# Reading an Antibody Interface on a DUF6966 Protein, Step by Step

## The starting design and how it sits

The target was a DUF6966 domain-containing protein from Nocardioidaceae; the sequence used may be one domain of it. The binder was an antibody Fv, a VH paired with a VL. Every structure and every verdict on binding described here came from computer prediction, and none was measured in a laboratory.

Target sequence: MQEREADERYDRLMVDLKSTCKLLMRYGERHWSDWMDSVRREIEAHDAHGLTRLLQAYGGMGSFNDVYLHPPDAQGGRATESRDNDLLEELRSQIWADATALLKALDRDA

Starting design: VH: QVQLVQSGAEVKKPGASVKVSCKASGYTFKFPYFHWVRQAPGQGLEWMGEIKLENGDTNYNEKFNTRVTMTRDTSTSTVYMELSSLRSEDTAVYYCVLLRILNYVFVMAYWGQGTTVTVSS VL: DIQLTQSPSFLSASVGDRVTITCSASTSSDDVEWYQQKPGKAPKLLIYTVDTLASGVPSRFSGSGSGTEFTLTISSLQPEDFATYYCHQEGGDTHTFGQGTKLEIK

This is the structural model for those sequences.
């Protein structure tokens, strides 16, 4: 992986993690929002353990992959709920791709 | 580069129907959502509804719910808006809009050139 | 139903002026957008999520607000800024635009 590509992936990963935290809090998903913010801070501090921990969230029953956003009140519209869950899926997919690529690059260079 | 190209201008009589098309190209995101927004002469913007390209799910402004039908053709990345029982107050420019994800929201980022529909006797 | 009321509906100003347009919503939101529309053209996104500038938008544009009250500010008006401005809010499954603010040369 070239240095420019790694920088682009890192920058995008940091933005996407922050966006994920905001989207999760918008729906009252405090557990996962706090969890994602915790790994974001580890990655910001250049701790490669943060990348490993982030990718572990994608496995198993009840994992980050199982999260579905429900409006906390009955005021949420069905179309809005559908779009925000599509948004969450887009964020999850991009985060996985960037984190996986960054971790692979560190393993090659370590 | 994202582009939205709409069908050409239409002149209709009251009671007729109109169907406007919008072909999208150059996008790469998984979940394209299209909106239709109209603007009567000298007036503001009025949201008509949305359609999800992938599965055809729609959500209409209640004002138009009995008269509007939105459809799509996924093989050509084209969405359609049909408005029936036309009235003179339906004279407007009709825009298709492709949503973009920015941070944690969808926004109306890409707009077609507009299609003028004139309803007159 | 969400109602958005813009103020003023019409504004006459000179190049270099500081301009403020307000948007008052019937329902609280953290996802307010601002659009610029020039005659004969489709609207263009300026600001999303209340205060974030869209790509390529000059820094003289800024957004602020919370709850039900939001503002668009142009710090030093330029000739290309004479246009109609719309706020937009989503609530439930509906999308609502303000009535627009037409900004003209004095």
């Amino acid at each position: 992986m070239q240095e420019r590509e790694a920088d682009e992936r890192y920058d995008r990963l940091m933005v996407d993690l922050k966006s994920t935290c905001k989207l999760l809090m918008r729906y009252g998903e405090r557990h996962w929002s706090d969890w994602m913010d915790s790994v974001r801070r580890e990655i910001e501090a250049h701790d490669a353990h943060g990348l490993t921990r982030l990718l572990q969230a994608y496995g198993g029953m009840g994992s980050f992959n199982d999260v579905y956003l429900h409006p906390p009140d009955a005021q949420g519209g069905r179309a809005t709920e559908s779009r925000d869950n599509d948004l969450l899926e887009e964020l999850r997919s991009q985060i996985w791709a960037d984190a996986t690529a960054l971790l692979k690059a560190l393993d090659r260079d370590a | 580069q994202v582009q939205l190209v709409q069908s050409g201008a239409e002149v209709k009589k009251p009671g007729a129907s109109v169907k406007v098309s919008c072909k999208a190209s150059g996008y790469t995101f998984k979940f394209p959502y299209f909106h239709w927004v109209r603007q009567a002469p000298g007036q503001g913007l009025e949201w008509m509804g949305e359609i999800k390209l992938e599965n055809g799910d729609t959500n209409y402004n209640e004002k138009f719910n009995t008269r509007v039908t939105m459809t799509r053709d996924t093989s050509t990345s084209t969405v359609y808006m049909e408005l029936s029982s036309l009235r003179s107050e339906d004279t407007a420019v009709y825009y298709c809009v492709l949503l973009r994800i920015l941070n944690y929201v969808f926004v109306m980022a890409y707009w077609g050139q507009g299609t003028t529909v004139t309803v007159s006797s | 139903d969400i109602q958005l009321t813009q103020s003023p509906s019409f504004l006459s100003a000179s190049v270099g002026d500081r301009v403020t347009i307000t948007c008052s919503a019937s329902t609280s939101s953290d996802d307010v957008e601002w659009y610029q529309q020039k005659p004969g053209k489709a609207p263009k996104l300026l600001i999303y999520t209340v205060d974030t500038l869209a790509s390529g938008v000059p820094s003289r544009f800024s957004g602020s607000g919370s709850g039900t009250e939001f503002t668009l500010t142009i710090s030093s008006l330029q000739p290309e800024d004479f246009a109609t401005y719309y706020c937009h809010q989503e609530g439930g499954d509906t999308h609502t635009f303000g009535q627009g603010t037409k900004l003209e040369i004095k």

Residues are numbered sequentially along each chain as shown, not by an antibody numbering scheme.

In the model, the binder sat across target helices and the short loop around G76 and G77. VH carried most of the contact. In CDR-H1, K30 and F31 lay near target E89 and E90, while Y33 reached R83 and D86. In CDR-H2, E50 paired with target R83 and K52 with target D86, two salt bridges of opposite polarity side by side, and N59 rested on A79. CDR-H3 supplied I101, Y104 and F106, which lay against L87 and its neighbors. VL contributed CDR-L3, where E90 bridged to target R83 and D93 bonded with the stretch from R78 to T80.

Each step below changed one or more residues of the parent sequence, meaning the best design so far. A mutation was carried forward only if the prediction improved.

## CDR-L3 along G77 to T80

The first step combined VH V105W, VL D30T and VL D93N. V105 and VL D30 had only grazed the target, V105 near R26 and L87, and D30 near R26. D93 was far busier: it packed against G77 and A79 and hydrogen-bonded to T80 and to the backbone of R78, A79 and T80. The triple variant's engagement with the target likely faded, and by a wide margin, so the parent sequence stayed as it was. The model gave no dependable placement for the new side chains, so their contacts cannot be read. Losing the negative charge at D93 may have hurt, but the three mutations were not separated.

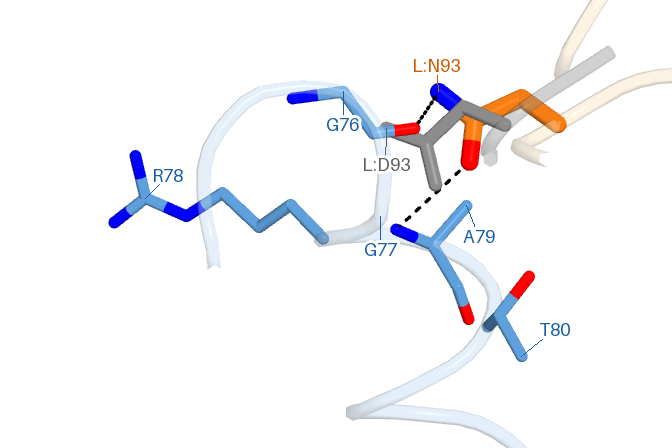
VL D93N near target residues G76, G77, R78, A79 and T80, with the old side chain in gray, the new one in orange and the target's residues in blue. Each close-up shows one of several predicted models, with close polar atoms joined by dashes; the discussion ignores those that don't recur across predictions.

The second step tested the same position alone, with VL D93Y. The aspartate's contacts were those just described. Relative to the parent sequence, D93Y was predicted to make a much poorer binder of the target, and it was dropped. Again the new contacts could not be read with any trust. A likely reason is that tyrosine is bulky and uncharged, where a small acidic side chain had served several polar partners at once.

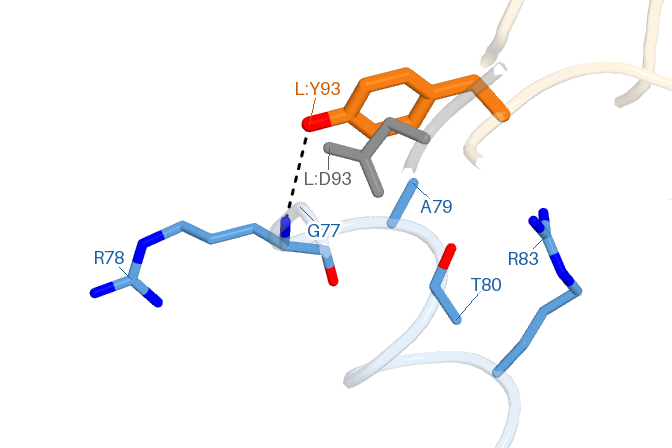
VL D93Y near target residues G77, R78, A79, T80 and R83.

## CDR-H3 beside S19 and K22

The third step joined VH E50Q, VH Y104K and VL G92I. E50 had formed the salt bridge with target R83, Y104 had packed against S19 and K22, and G92 had only brushed G77. The short version for this trio: likely much worse binding, with the parent sequence kept. No reliable pose emerged for the new residues. Q50 removed a negative charge facing R83 and K104 added a positive one near K22, so charge may have been the trouble, though the step cannot say which mutation mattered.

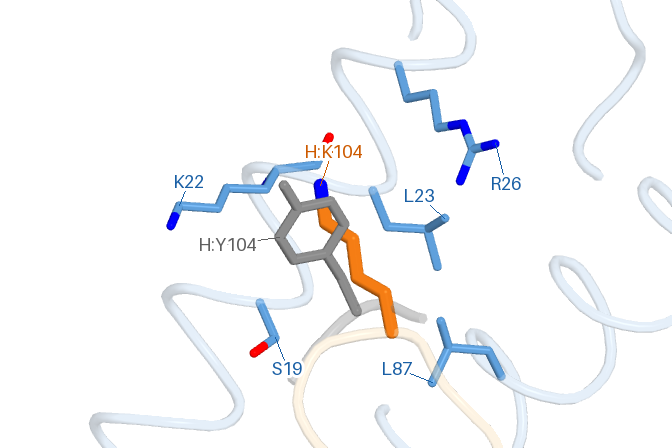
VH Y104K near target residues S19, K22, L23, R26 and L87.

The fourth step returned to that CDR-H3 position with a single mutation, VH Y104D, replacing the tyrosine that packed on S19 and K22. The Y104D variant probably bound more strongly, and it became the new parent sequence. The modelled contacts do not explain the gain, since D104 packed only on S19. One possibility is that a negative charge suited a surface where K22 and R26 are both positive.

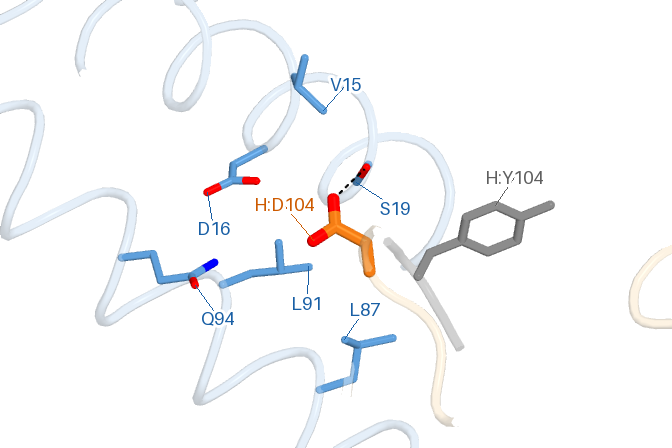
VH Y104D near target residues V15, D16, S19, L87, L91 and Q94, with the old binder laid onto the new pose.

## CDR-L3 beside T80 and R83

The fifth step was VL E90L. This glutamate had hydrogen-bonded to T80 and formed a salt bridge with target R83. E90L yielded a binder that, compared to the parent sequence, was predicted to grip the target more firmly, and it was carried forward. The contact list alone would not have suggested this: L90 only skimmed T80 and R83, and VH Y33 lost a hydrogen bond to S82, while the backbone of VL G92 gained one to T80. Perhaps the buried glutamate had cost more to strip of water than its salt bridge returned, especially as VH E50 also paired with R83.

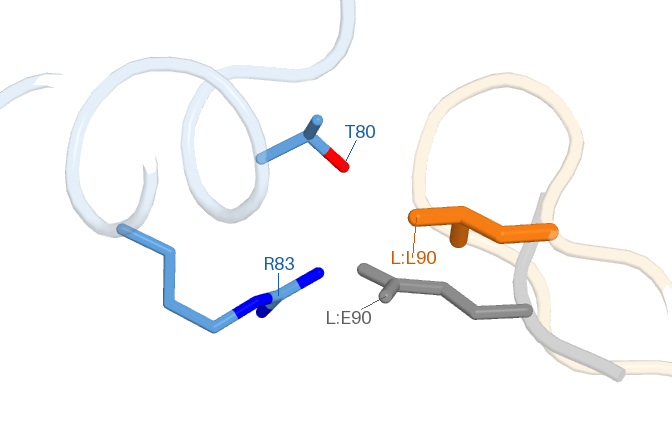
VL E90L near target residues T80 and R83.

## CDR-H1 and CDR-H3 along the helix from R83 to E90

The sixth step brought together VH K30T, N103G and F106W. K30 had been making a backbone hydrogen bond to target E90, N103 had lightly touched V15, S19, L87 and L91, and F106 had packed on R83 and L87. The triple variant's engagement with the target likely intensified, and all three mutations were carried forward. T30 kept the backbone bond and added a side-chain bond to E90. W106 kept its packing and gained a hydrogen bond to the backbone of R83. G103 still made only light contact. Elsewhere, Y33 bonded to S82, D104 packed on L23, and VL D93 bonded to the backbone of G77. The added polar contacts are a plausible source of the gain, but no single mutation can be credited.

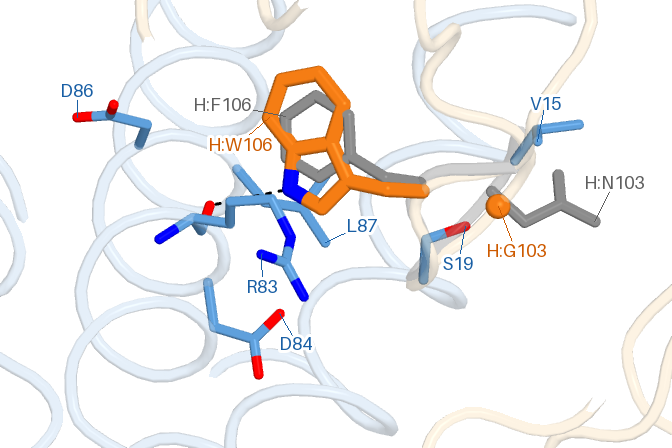
VH F106W and N103G near target residues V15, S19, R83, D84, D86 and L87.

## CDR-L3 at the glycine loop

The seventh step was VL G92L. The glycine's one notable contact was its backbone hydrogen bond to T80. Relative to the parent sequence, G92L was predicted to make an equivalent binder of the target, so the glycine stayed. L92 lost that bond but packed on G76 and G77. VH Y33 also gained a bond to the backbone of S82, while D104 no longer packed on L23. The new nonpolar contact probably about paid for what was lost.

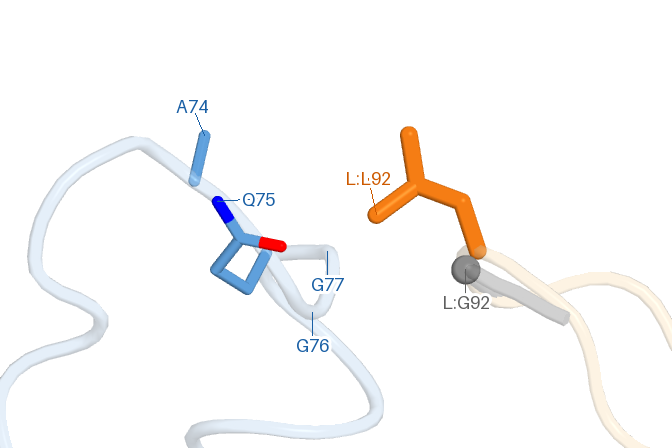
VL G92L near target residues A74, Q75, G76 and G77.

## CDR-H3 and CDR-H1 over L87 and E90

The eighth step was VH I101M, at a position that packed on L87 and target E90. The short version for I101M: likely no change, and the isoleucine was retained. M101 packed on the same two residues, as might be expected when one mid-sized nonpolar side chain replaces another.

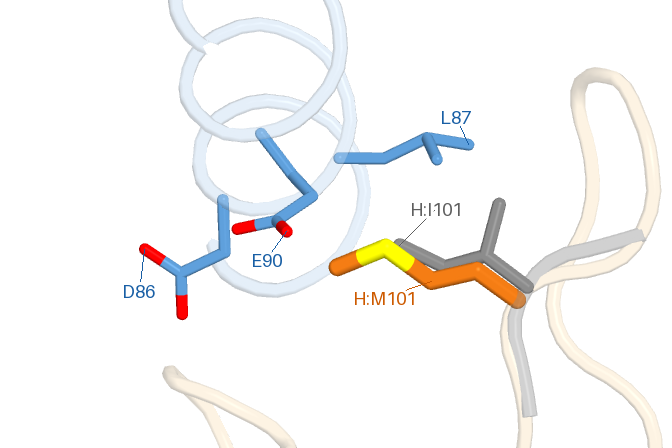
VH I101M near target residues D86, L87 and E90.

The ninth step was VH F31R. F31 had packed on D86, E89 and E90 of the target, with a backbone hydrogen bond to E90. The F31R variant probably bound as strongly as the parent sequence, which was left unchanged. R31 still packed on D86 and E89 and formed a salt bridge with D86, but its contacts with E90 were gone. In this acidic patch, a positive charge seems to have made up for the lost aromatic ring.

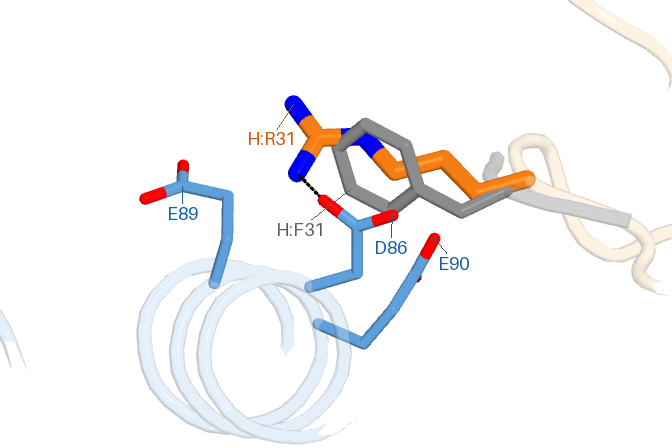
VH F31R near target residues D86, E89 and E90.

## CDR-L3 at D93 once more

The tenth step was VL D93L. By now the aspartate hydrogen-bonded to T80 and to the backbone of G77, R78, A79 and T80, and it packed on G77 and A79. D93L yielded a binder predicted to grip the target far less firmly than the parent sequence, and it was rejected. L93 packed only on A79. Other contacts went too: VH Y33 to S82, VH N59 to A79, and the VL G92 backbone to T80. A nonpolar side chain cannot replace the aspartate's hydrogen bonds, which probably accounts for much of the drop.

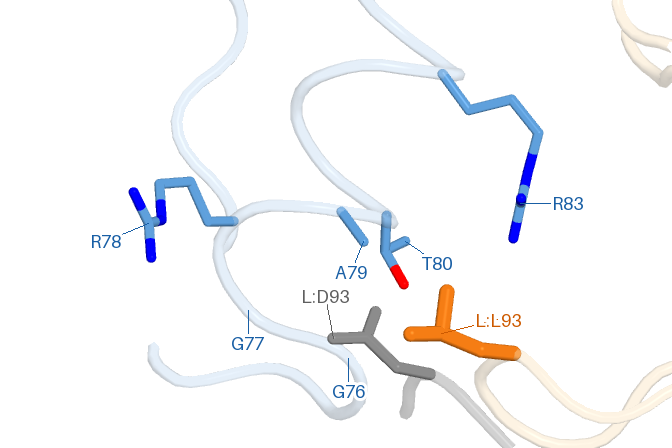
VL D93L near target residues G76, G77, R78, A79, T80 and R83.

## CDR-H1 and CDR-H3 across the target helices

The eleventh step combined VH Y33L, VH D104R and VL G92D. Y33 had bonded to S82 and D86 and packed on R83 and D86. D104 had packed on S19, K22 and L23, with a salt bridge and a backbone hydrogen bond to R26. G92 had its backbone bond to T80. The triple variant's engagement with the target likely faded sharply, and the parent sequence stood. The whole pose shifted. L33 kept only packing on R83, and R104 turned to D16, V15 and S19, while D92 held backbone bonds to T80 and R83. Reversing the charge at 104 near K22 and R26 may have driven the shift, but Y33L removed hydrogen bonds as well, and the two effects cannot be told apart.

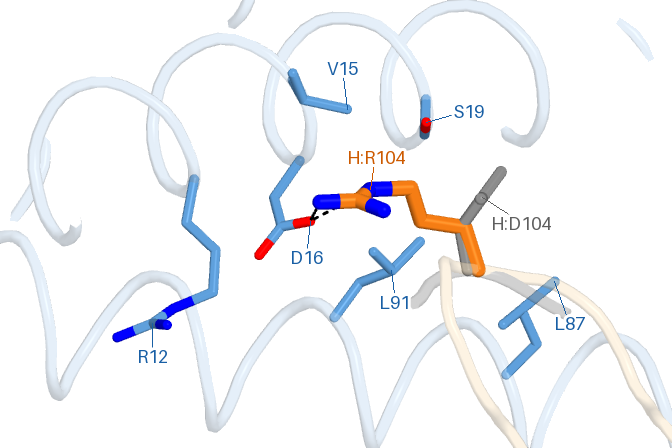
VH D104R near target residues R12, V15, D16, S19, L87 and L91, with the old binder laid onto the new pose.

The twelfth step was VH F31Y, at the position that packed on D86, E89 and E90 and made a backbone bond to E90. Relative to the parent sequence, F31Y was predicted to make an equivalent binder of the target, and F31 was kept. Y31 packed on the same three residues but without the backbone bond, and VL D93 lost its bond to the backbone of G77. Keeping an aromatic ring probably preserved most of the contact.

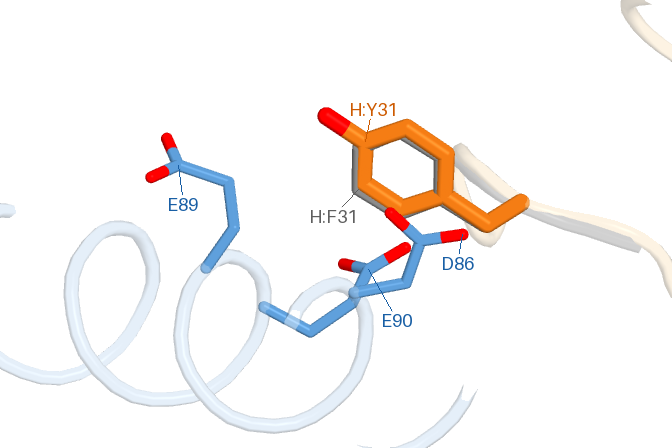
VH F31Y near target residues D86, E89 and E90.

The thirteenth step combined VH G103N, D104Y and W106F, restoring the starting residue at all three positions. G103 had made light contact with S19, L87 and L91, D104 had its bonds to R26, and W106 packed on R83 and L87 while bonding to the backbone of R83. The short version for this trio: likely much worse binding, so nothing was carried forward. Y104 packed on S19, K22 and R26, and F106 kept its packing but lost the bond to R83, which phenylalanine's nonpolar ring cannot make. VH Y33 also lost its bond to S82. The step does not show which reversal weighed most.

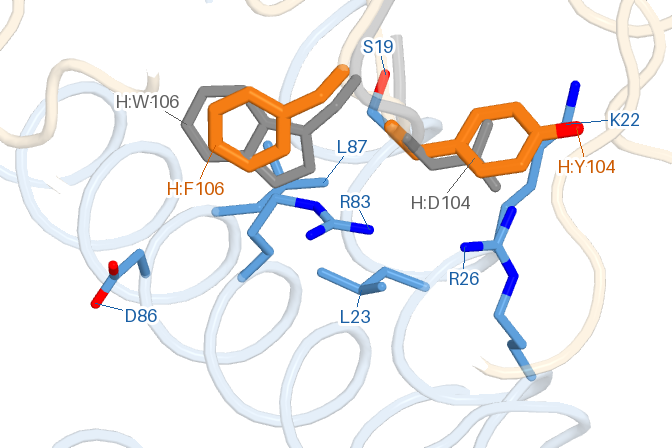
VH D104Y and W106F near target residues S19, K22, L23, R26, R83, D86 and L87.

The fourteenth step joined VH F29D, K52H and G103L. F29 had merely grazed target E90, K52 had held its salt bridge with D86, and G103 had touched S19, L87 and L91 lightly. The triple variant probably bound much less strongly, and the parent sequence was kept. No trustworthy pose was available for the new side chains. F29D placed a negative charge near target E90 and K52H weakened a positive one facing D86, so charge is a reasonable suspect, though the mutations remain unseparated.

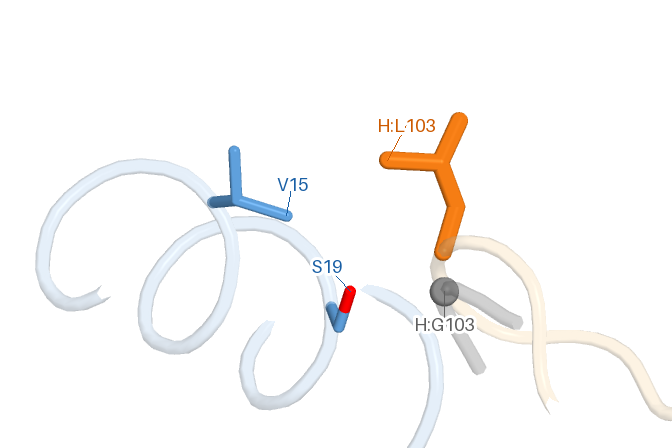
VH G103L near target residues V15 and S19.

The fifteenth step combined VH D104Y, VH W106Y and VL L90G. D104 and W106 had the contacts described above, and L90 only skimmed T80 and R83. Together these mutations yielded a binder predicted to grip the target less firmly than the parent sequence, and they were not kept. Y104 packed on S19, K22 and R26. Y106 still packed on R83 and L87 but lost the bond to the R83 backbone, and G90 had no steady contact. New contacts appeared, including a salt bridge between VL D30 and R26, yet they evidently did not compensate. The cause cannot be assigned to one mutation.

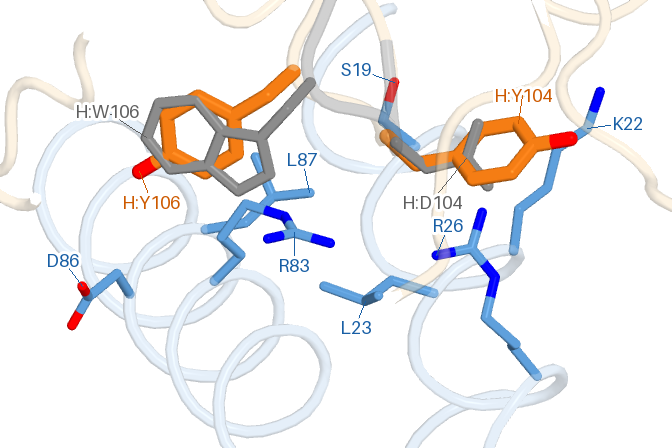
VH D104Y and W106Y near target residues S19, K22, L23, R26, R83, D86 and L87.

The sixteenth step isolated VH D104Y. The aspartate had packed on S19, K22 and L23 and held R26 through a salt bridge and a backbone bond. The D104Y variant's engagement with the target likely remained steady, and D104 stayed in place. Y104 gave up both bonds to R26 but packed on it, along with S19, K22 and L23, so broader packing probably offset the lost charge pairing. This also sheds light on the two earlier combinations containing D104Y: that mutation alone does not account for their losses.

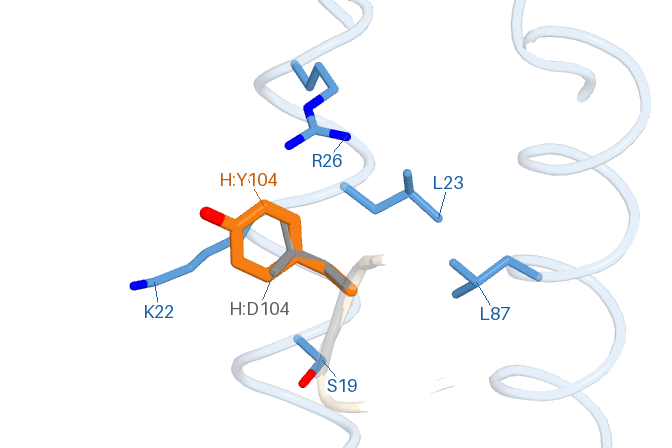
VH D104Y near target residues S19, K22, L23, R26 and L87.

The seventeenth step was VH T30S, at the residue bonded to target E90 through both backbone and side chain. Relative to the parent sequence, T30S was predicted to make an equivalent binder of the target, and it was not adopted. S30 kept both bonds, as its hydroxyl group would allow, though VL D93 lost its bond to the backbone of G77.

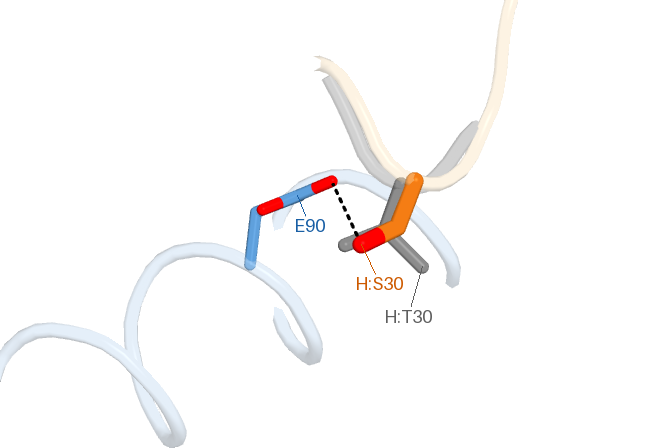
VH T30S near target residue E90.

The best design overall was therefore the parent sequence set at the sixth step. It carried VH K30T, N103G, Y104D and F106W together with VL E90L, and it was predicted to bind far better than the starting design.

Best design: VH: QVQLVQSGAEVKKPGASVKVSCKASGYTFTFPYFHWVRQAPGQGLEWMGEIKLENGDTNYNEKFNTRVTMTRDTSTSTVYMELSSLRSEDTAVYYCVLLRILGDVWVMAYWGQGTTVTVSS VL: DIQLTQSPSFLSASVGDRVTITCSASTSSDDVEWYQQKPGKAPKLLIYTVDTLASGVPSRFSGSGSGTEFTLTISSLQPEDFATYYCHQLGGDTHTFGQGTKLEIK

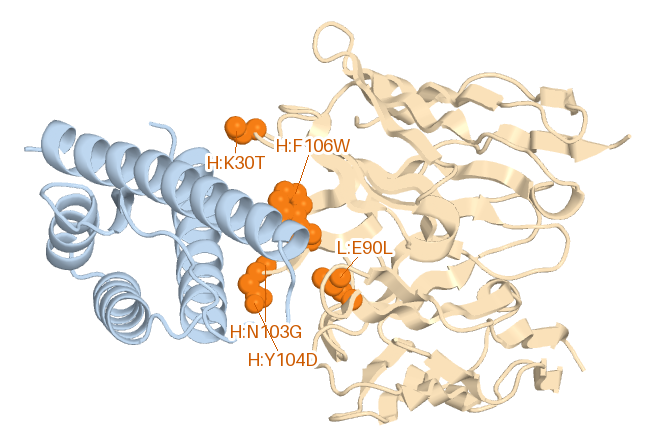
The whole final complex, with the target in pale blue, the binder in pale orange and the side chains that differ from the start shown as orange spheres.

## What this target wants from a binder

The clearest lesson lies at VL 93. The predictions favor a small acidic side chain that can bond along G77 to T80; tyrosine and leucine each failed badly there on their own, and asparagine fared no better in company. Next to it, VL 90 favored leucine over glutamate, a reminder that a visible salt bridge is not always worth keeping. VL 92 tolerated either glycine or leucine.

On VH, position 31 faces an acidic patch and accepted phenylalanine, tyrosine or arginine, so an aromatic or a positive side chain appears to suit it. Position 30 favors a small hydroxyl residue beside target E90, and position 101 a mid-sized nonpolar one over L87. At 104, aspartate improved on tyrosine early but only matched it later, so its value seems to depend on the surrounding sequence. Lysine and arginine there appeared only in combinations that failed, which makes positive charge near K22 and R26 a risk rather than a proven fault.

Tryptophan at VH 106 looks worth keeping for its packing on L87 and its bond to the R83 backbone. Both combinations that replaced it did worse, although other mutations came with them. The same caution applies to E50, K52 and Y33: the predictions favor keeping their charge pairing and hydrogen bonds with R83, D86 and S82, but none was tested alone. What to avoid, above all, is trading the aspartate at VL 93 for bulk or for a nonpolar side chain.